# Design review: a minibinder against methylated-DNA-(protein)-cysteine S-methyltransferase

The starting design is an 82-residue minibinder with four helices, set against the DNA repair protein methylated-DNA-(protein)-cysteine S-methyltransferase. All structures and binding outcomes here are computed, with no measured affinity behind them.

Target sequence: MDHEFGEPTSTTDRKLCMNDHAPLSPPGADAETRRTAVYLVMSQIPPGKVVSYGELAAMAGLGRAARWVGRLMSQLPDDTSLPWHRVIAAGGRLSLPAGTAAGHEQRMRLRAEGLTIVNDRVDMRRHGWHSTELNG

Starting design: MSNKEKAKEIFIKMVKYFLKMDLSEEESKRLSELGKELKEVAGKDNPEAREYMLDYIKDVLENNEGPGFLTKRFFKDIMKKL

Folding the sequences together gives this model.
């Protein structure tokens, strides 16, 4: 993480995008281990199913870390094959705005997987992926 | 406060909301309002502030070992709407 302070040109913007001092509660493991746990659970979400940011954090063993998972999601690399579109806000809400490229793509992918989206929400009773399904 | 300064402040707020990703309905509404405010301050009717903001966001994108593709798309969506 670049923590270089005092440069007025471009480093402030890298600092804004990368250097978030907001206290994501530490879930007890280092950042690489936490990131790997989230990726592993995310990779297992089946087509046609979704989880909330908070559910993903809990399934990954991070406790109440929805905000940290959201930050991780916003930083996914360009070449990711992870099913980021299957991670949504609490209650089945699609918080990525439909007028954005990412929000549009998410809705297209979810519809292609058989989800119905009404008023920016999906039916979590039909499409929610339960933590017991992950653990068997 | 100049339009350039107002626009930068608005953009920084918008990025803070976006980085959370898991926005409440109230937060999503506030993000949308910030987008309208930014266009009002730095859109076509304010070409000096618009040019400043387009260059500023491009510089953030060019120096970006950090932002992932979703964040890059968000920045590009903002530029497209200005």
């Amino acid at each position: 993480m670049d923590h270089e302070f005092g440069e007025p040109t471009s480093t402030t913007d890298r600092k804004l995008c990368m250097n978030d001092h907001a206290p994501l509660s530490p879930p007890g493991a280092d950042a690489e281990t936490r990131r790997t746990a989230v990726y592993l659970v995310m990779s297992q979400i089946p087509p046609g199913k979704v989880v909330s940011y908070g559910e993903l954090a809990a399934m990954a063993g991070l406790g109440r870390a929805a905000r940290w998972v959201g930050r991780l999601m916003s930083q996914l690399p360009d070449d990711t094959s992870l099913p980021w579109h299957r991670v949504i806000a609490a209650g089945g809400r699609l918080s990525l705005p439909a007028g954005t490229a990412a929000g549009h793509e998410q809705r297209m992918r979810l519809r292609a997987e058989g989800l119905t989206i009404v008023n920016d929400r999906v039916d979590m009773r039909r499409h929610g992926w339960h933590s017991t399904e992950l653990n068997g | 406060m100049s339009n350039k300064e107002k626009a930068k402040e608005i953009f920084i707020k918008m990025v803070k909301y976006f980085l959370k990703m898991d926005l409440s309905e109230e937060e999503s509404k506030r993000l949308s309002e910030l987008g309208k405010e930014l266009k009002e301050v730095a859109g076509k009717d304010n070409p000096e502030a618009r040019e400043y903001m387009l260059d500023y966001i491009k510089d953030v994108l060019e120096n970006n070992e950090g932002p992932g593709f979703l964040t890059k798309r968000f920045f590009k969506d903002i530029m497209k709407k200005l």

The loop after the binder's first helix lays Met21 against target Tyr53, Gly70, Ser74 and Leu96, and makes backbone hydrogen bonds to target Ser95 and Arg93. In helix 2, Glu25 forms a salt bridge with target Arg121. Helix 4 brings Phe69 and Leu70 against target Trp84, pairs Lys72 and Arg73 with target Asp78 and Glu105, and reaches target Ala101 through Asp77.

Each mutant is built on the incumbent, the best design so far, and compared with it.

## Methionine in place of Leu19, glutamate in place of Asn64

Binder Leu19, in helix 1, only grazes the target, around Leu16, Cys17, Ser74 and Gln75. The binder's loop residue Asn64 has no lasting contact. Provided both substitutions are present, the binder's hold is predicted to tighten greatly, and this mutant becomes the incumbent.

Met19 packs against target Ser74 and Gln75 and makes a backbone hydrogen bond to that serine, while Glu64 finds no steady partner. The flexible methionine may fit this helix surface better than branched leucine, though neither substitution is tested alone.

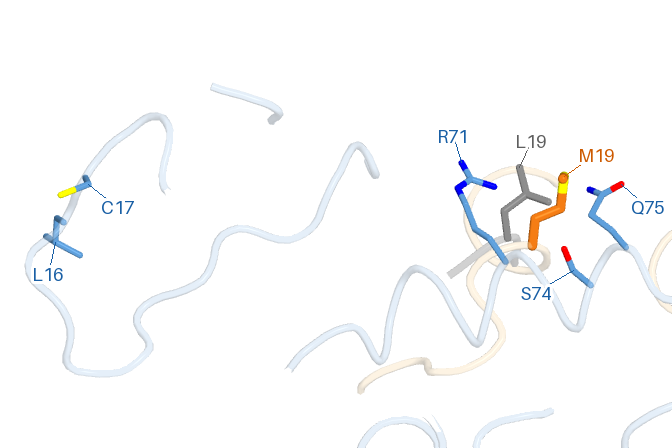
Methionine (orange) in place of Leu19 (gray), with target Leu16, Cys17, Arg71, Ser74 and Gln75 in blue. Dashes in these pictures mark polar contacts in a single prediction; a bond that most other predictions lack is treated as absent in the text.

## Leucine in place of Asp77

Binder Asp77, in helix 4, rests on target Thr100 and Ala101 and hydrogen bonds to the alanine's backbone. Modeling suggests that leucine loosens binding severely, so the incumbent stays.

The mutant cannot be placed reliably on the target. Aspartate is well suited to accepting a hydrogen bond from an exposed backbone amide at the start of a helix, and leucine's inability to do so probably matters.

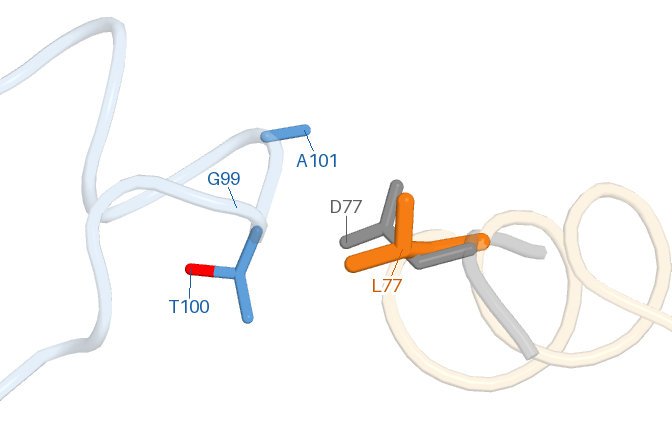
Leucine in place of Asp77, overlaid on the incumbent's pose near target Gly99, Thr100 and Ala101.

## Tyrosine in place of Arg30, serine in place of Phe74

Binder Arg30, in helix 2, makes no consistent contact, while Phe74, in helix 4, lies against target Thr100. This mutant is predicted to bind far worse and is set aside.

No dependable bound arrangement emerges. Serine may remove support both at target Thr100 and within the binder's fold, but the tyrosine could also contribute.

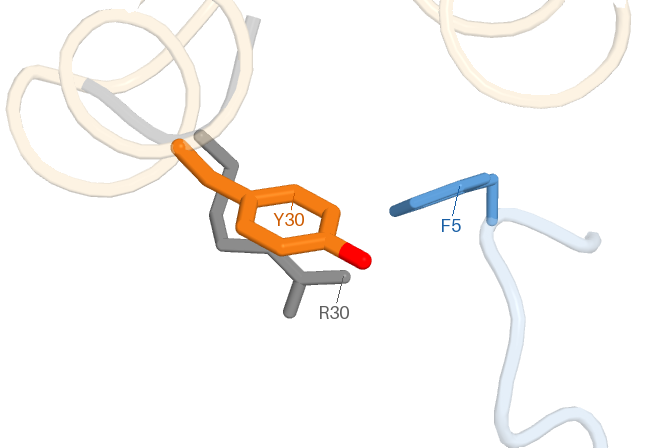
Tyrosine in place of Arg30, overlaid on the incumbent's pose with target Phe5.

## Methionine in place of Leu70

Binder Leu70, in helix 4, sits against target Trp84. With methionine present, the hold is expected to loosen, and leucine is retained.

Met70 still meets the tryptophan and also reaches target Ser74, but binder Asp77 loses its packing against target Thr100. The longer side chain may seat helix 4 less well despite the added contact.

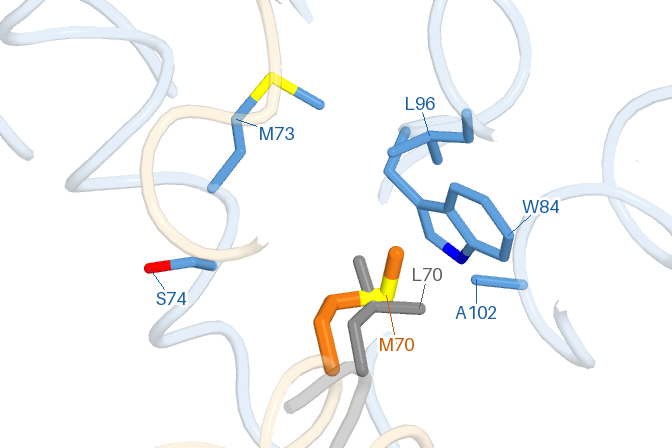
Methionine in place of Leu70, among target Met73, Ser74, Trp84, Leu96 and Ala102.

## Isoleucine in place of Asp77

Binder Asp77 touches target Thr100 and hydrogen bonds to the backbone of target Ala101. The prediction is that isoleucine, versus the incumbent, loosens binding sharply. Aspartate stays.

As with leucine, the model finds no convincing placement. The shared result suggests that hydrophobic bulk cannot replace the polar link to the target backbone.

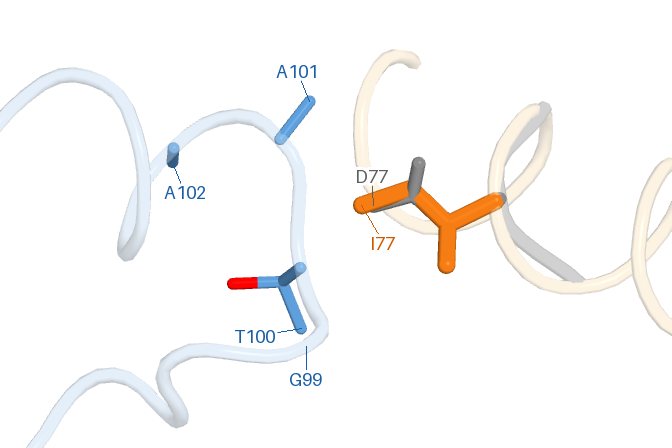
Isoleucine in place of Asp77, overlaid on the incumbent's pose near target Gly99 through Ala102.

## Leucine in place of Pro67

Binder Pro67, in the loop before helix 4, brushes target Gln75. The leucine mutant is predicted to bind better and takes over as incumbent.

Leu67 has no steady target partner, and binder Leu23 loses a backbone hydrogen bond to target Ser95, so the contacts do not explain the gain. Releasing proline's backbone constraint may help the neighboring helix settle.

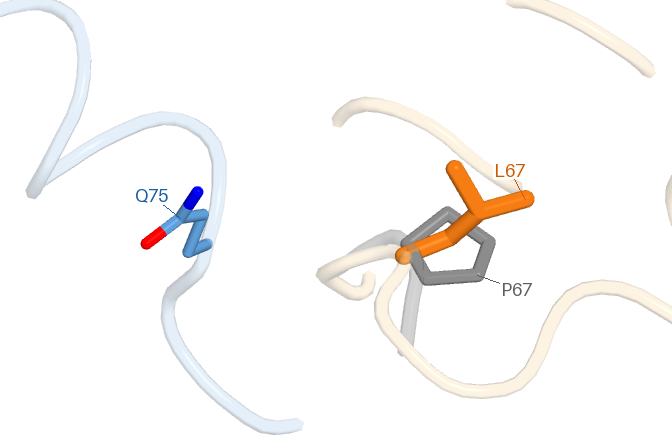
Leucine in place of Pro67, with target Gln75.

## Methionine in place of Lys20, leucine in place of Met53

Binder Lys20, in helix 1, lightly touches target Gly70 and Arg71, while Met53, in helix 3, has no regular contact. Provided both substitutions are present, the computed hold tightens, and both are carried forward.

Met20 packs against target Arg67, and Leu53 remains without a partner. Binder Glu27 gains a salt bridge to that arginine and Glu64 meets target Met18, although Met19 leaves target Arg71 and Ser28 loses its bond to the backbone of target Ser95. Removing a positive charge beside target arginines plausibly helps, but an internal effect of Leu53 cannot be excluded.

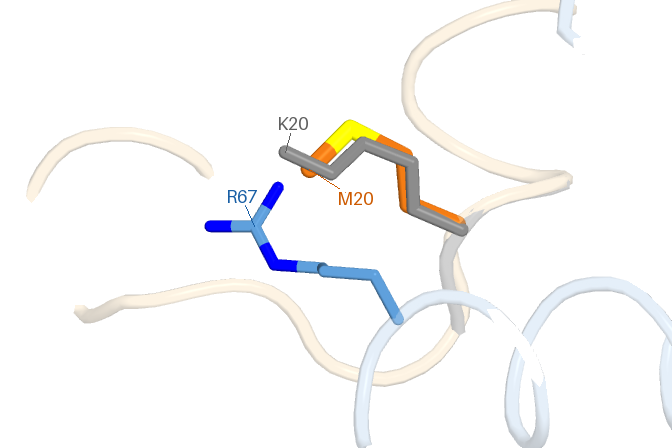
Methionine in place of Lys20 beside target Arg67, with the previous binder overlaid on the new pose.

## Glutamate in place of Lys16

Binder Lys16, in helix 1, lies against target Asp20. The modeled complex suggests that glutamate leaves binding about the same, and the incumbent keeps lysine.

Glu16 forms a salt bridge with target Arg14, and binder Met19 regains target Arg71. This stretch of the target offers both charges, which may be why either side chain serves.

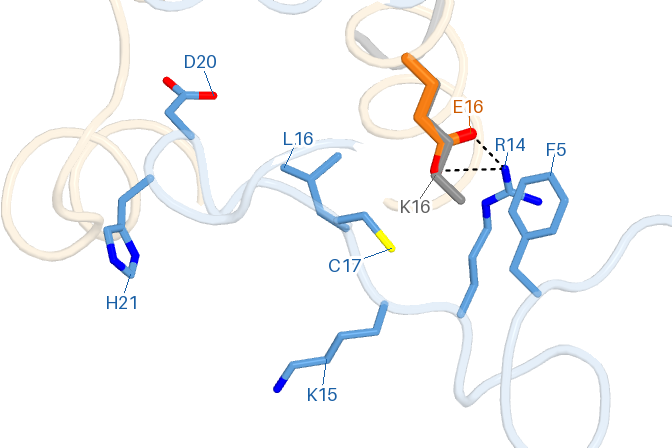
Glutamate in place of Lys16, near target residues including Arg14, Lys15 and Asp20.

## Aspartate in place of Leu23

Binder Leu23, in the loop after helix 1, makes a backbone hydrogen bond to target Arg93. The aspartate mutant is predicted to bind much worse and is dropped.

Its position on the target is uncertain. Aspartate could in principle make the same backbone bond, so leucine's side chain may be what holds the loop in a suitable shape.

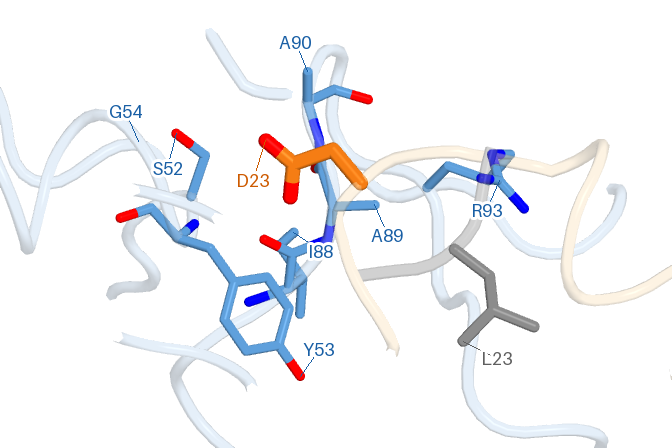
Aspartate in place of Leu23, overlaid on the incumbent's pose near target Tyr53, Ala89, Ala90 and Arg93.

## Glutamine in place of Met19, aspartate in place of Glu25

Binder Met19 packs against target Ser74 and makes a backbone hydrogen bond to it. Binder Glu25 rests on target Arg93 and pairs with target Arg121. With both substitutions present, the predicted hold is about unchanged, and neither is adopted.

Gln19 reproduces methionine's contacts, while Asp25 still lies against target Arg93 and moves its salt bridge there. A neutral chain of similar length and an acid with another arginine in reach appear to be adequate replacements.

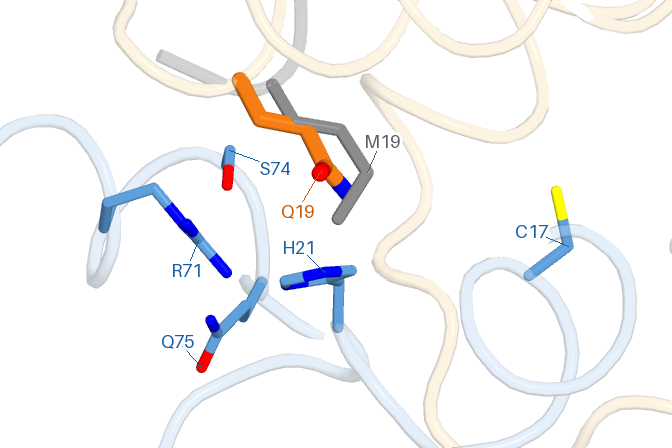
Glutamine in place of Met19, with target Cys17, His21, Arg71, Ser74 and Gln75.

## Tyrosine in place of Asp22, methionine in place of Phe69

The binder's loop residue Asp22 touches target Tyr53. Binder Phe69 shares a backbone-to-backbone hydrogen bond with target Leu76 and nestles among target Leu76, Pro77, Asp78, Thr80 and Trp84. The modeled complex suggests that the pair loosens binding greatly, so the incumbent stands.

Tyr22 adds contact with target Ala66 and Ala89. Met69 keeps the backbone bond but stops packing against target Leu76, and binder Ser28 loses its hydrogen bond to target Arg93. Bulk at position 22 may disturb the loop, though the two effects cannot be separated.

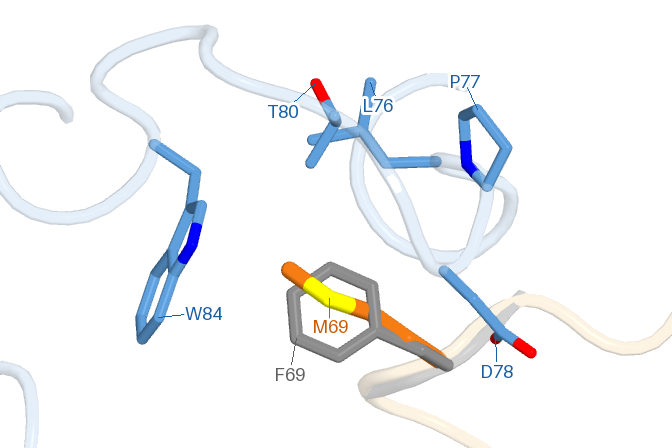
Methionine in place of Phe69, among target Leu76, Pro77, Asp78, Thr80 and Trp84.

## Phenylalanine in place of Met21, arginine in place of Leu70

Binder Met21 sits among target Tyr53, Gly70, Met73, Ser74 and Leu96, and binder Leu70 meets target Trp84. This mutant is computed to bind far worse and is not kept.

Both new residues retain the old partners, and the binder even gains contacts at target Ser95, Pro97 and Ala102. However, Phe69 loses both its backbone bond and its packing with target Leu76, and Met19 stops packing against target Ser74. The larger side chains may pry this region loose, and either could be responsible.

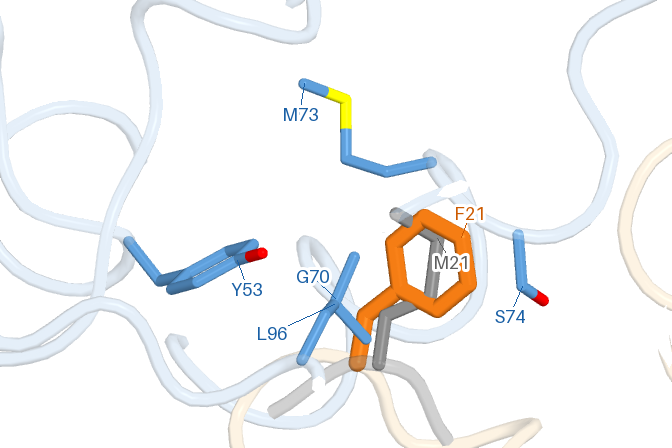
Phenylalanine in place of Met21, among target Tyr53, Gly70, Met73, Ser74 and Leu96.

## Arginine in place of Phe75

Binder Phe75, in helix 4, makes only glancing contact with target Cys17. With arginine present, the hold is expected to loosen drastically. Phenylalanine stays.

The model yields no trustworthy complex. So faint a contact hardly accounts for this, and a likelier cause is a charge disrupting the binder's own hydrophobic packing.

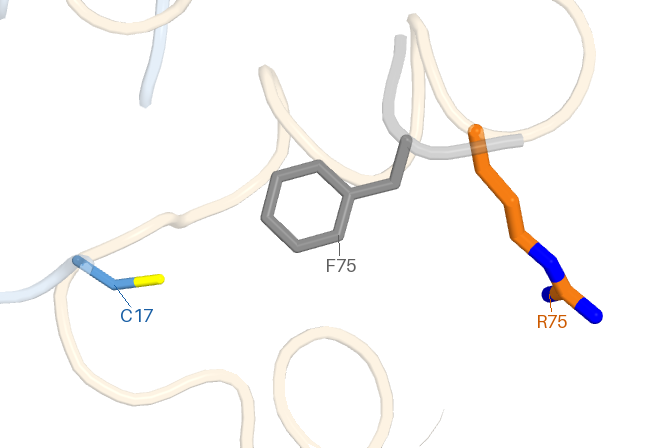
Arginine in place of Phe75, overlaid on the incumbent's pose with target Cys17.

## Methionine in place of Asp22

Binder Asp22 rests against target Tyr53. The modeled complex suggests that methionine loosens binding, and the incumbent is unchanged.

Met22 extends to target Ala66 and Arg67 as well, and the binder shifts, with Asp77 gaining packing against target Ala101 and Glu64 leaving target Met18. A short acidic residue may suit this arginine-flanked site better than a long hydrophobic one.

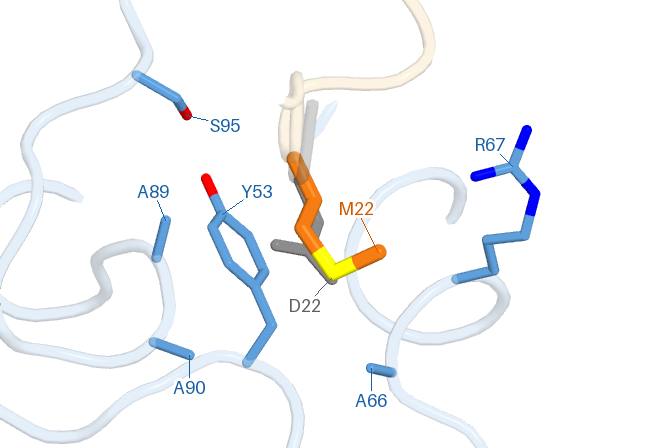
Methionine in place of Asp22, near target residues including Tyr53, Ala66 and Arg67.

## Tyrosine in place of Phe69

Binder Phe69 lies between target Trp84 and the target loop from Leu76 to Thr80. The tyrosine mutant is predicted to bind about as well, and phenylalanine is retained.

Tyr69 keeps the backbone bond with target Leu76 but packs only against target Asp78, while binder Glu64 loses target Met18. An aromatic ring with the backbone bond intact may matter more than the exact packing.

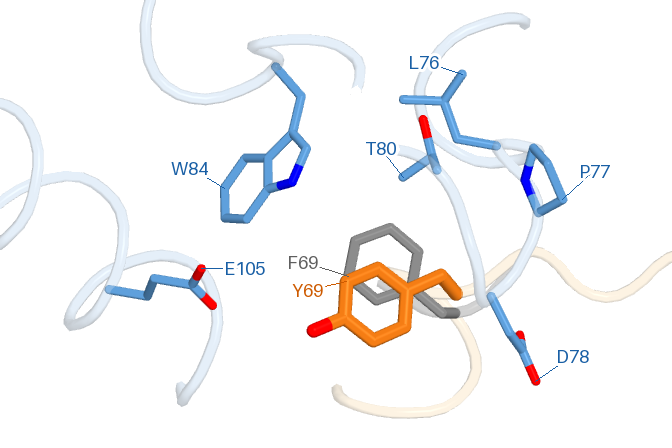
Tyrosine in place of Phe69, with target Leu76, Pro77, Asp78, Thr80, Trp84 and Glu105.

## Aspartate in place of Met19, tryptophan in place of Asp22

Binder Met19 engages target Ser74, and binder Asp22 meets target Tyr53. When both substitutions are present, the computed hold loosens greatly, so neither is carried forward.

No reliable binding geometry results. Tryptophan fits the pattern of larger residues faring poorly at position 22, but a short, charged residue at 19 could be costly too.

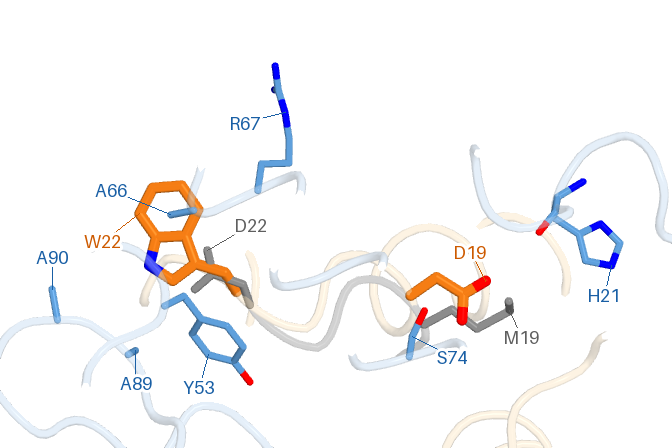
Tryptophan in place of Asp22 and aspartate in place of Met19, overlaid on the incumbent's pose near target Tyr53, Ala66, Arg67 and Ser74.

## Leucine in place of Phe75

Binder Phe75 just skims target Cys17. The modeled complex suggests that leucine makes little difference to binding, and the incumbent remains.

Leu75 has no persistent target contact. Taken with the arginine mutant, this suggests that the position needs hydrophobic character for the binder's own packing.

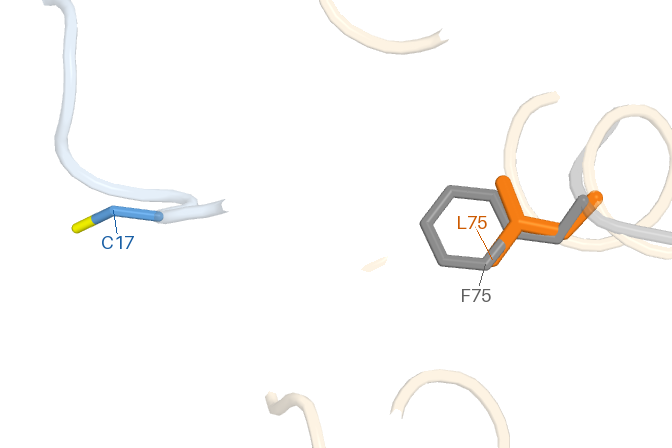
Leucine in place of Phe75, with target Cys17.

## The final design and what the target wants

The best design carries methionine in place of Leu19 and of Lys20, leucine in place of Met53 and of Pro67, and glutamate in place of Asn64. It is predicted to bind far better than the start, with a confidently modeled interface.

Final design: MSNKEKAKEIFIKMVKYFMMMDLSEEESKRLSELGKELKEVAGKDNPEAREYLLDYIKDVLENEEGLGFLTKRFFKDIMKKL

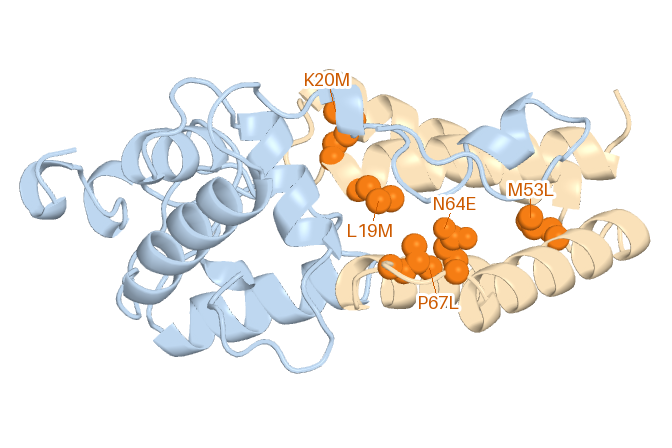
The final complex, with the target pale blue, the binder pale orange and the side chains that differ from the start as orange spheres.

The predictions favor an interface carried by binder positions 19 to 25 and by helix 4. Position 19 suits a long, neutral side chain against target Ser74, either methionine or apparently glutamine. Methionine at 20, tested only alongside Leu53, sits well by target Arg67. The favored loop keeps Met21 between target Tyr53 and Leu96, a small aspartate at 22 and leucine at 23, with an acid at 25 facing target Arg93 and Arg121.

On helix 4, the predictions favor an aromatic residue at 69 with its backbone bonded to target Leu76, leucine at 70 against target Trp84, and aspartate at 77 for the backbone of target Ala101. They also support leucine over proline at 67, a hydrophobic residue at 75 and, less certainly, phenylalanine at 74. Position 16, in helix 1, accepts either charge.

The predictions argue against hydrophobic replacements at 77, added bulk at 22, aspartate at 23, arginine at 75, and enlarging 21 and 70 together. Extra contact alone is a poor guide here, since several mutants reach new target residues and are still predicted to bind worse.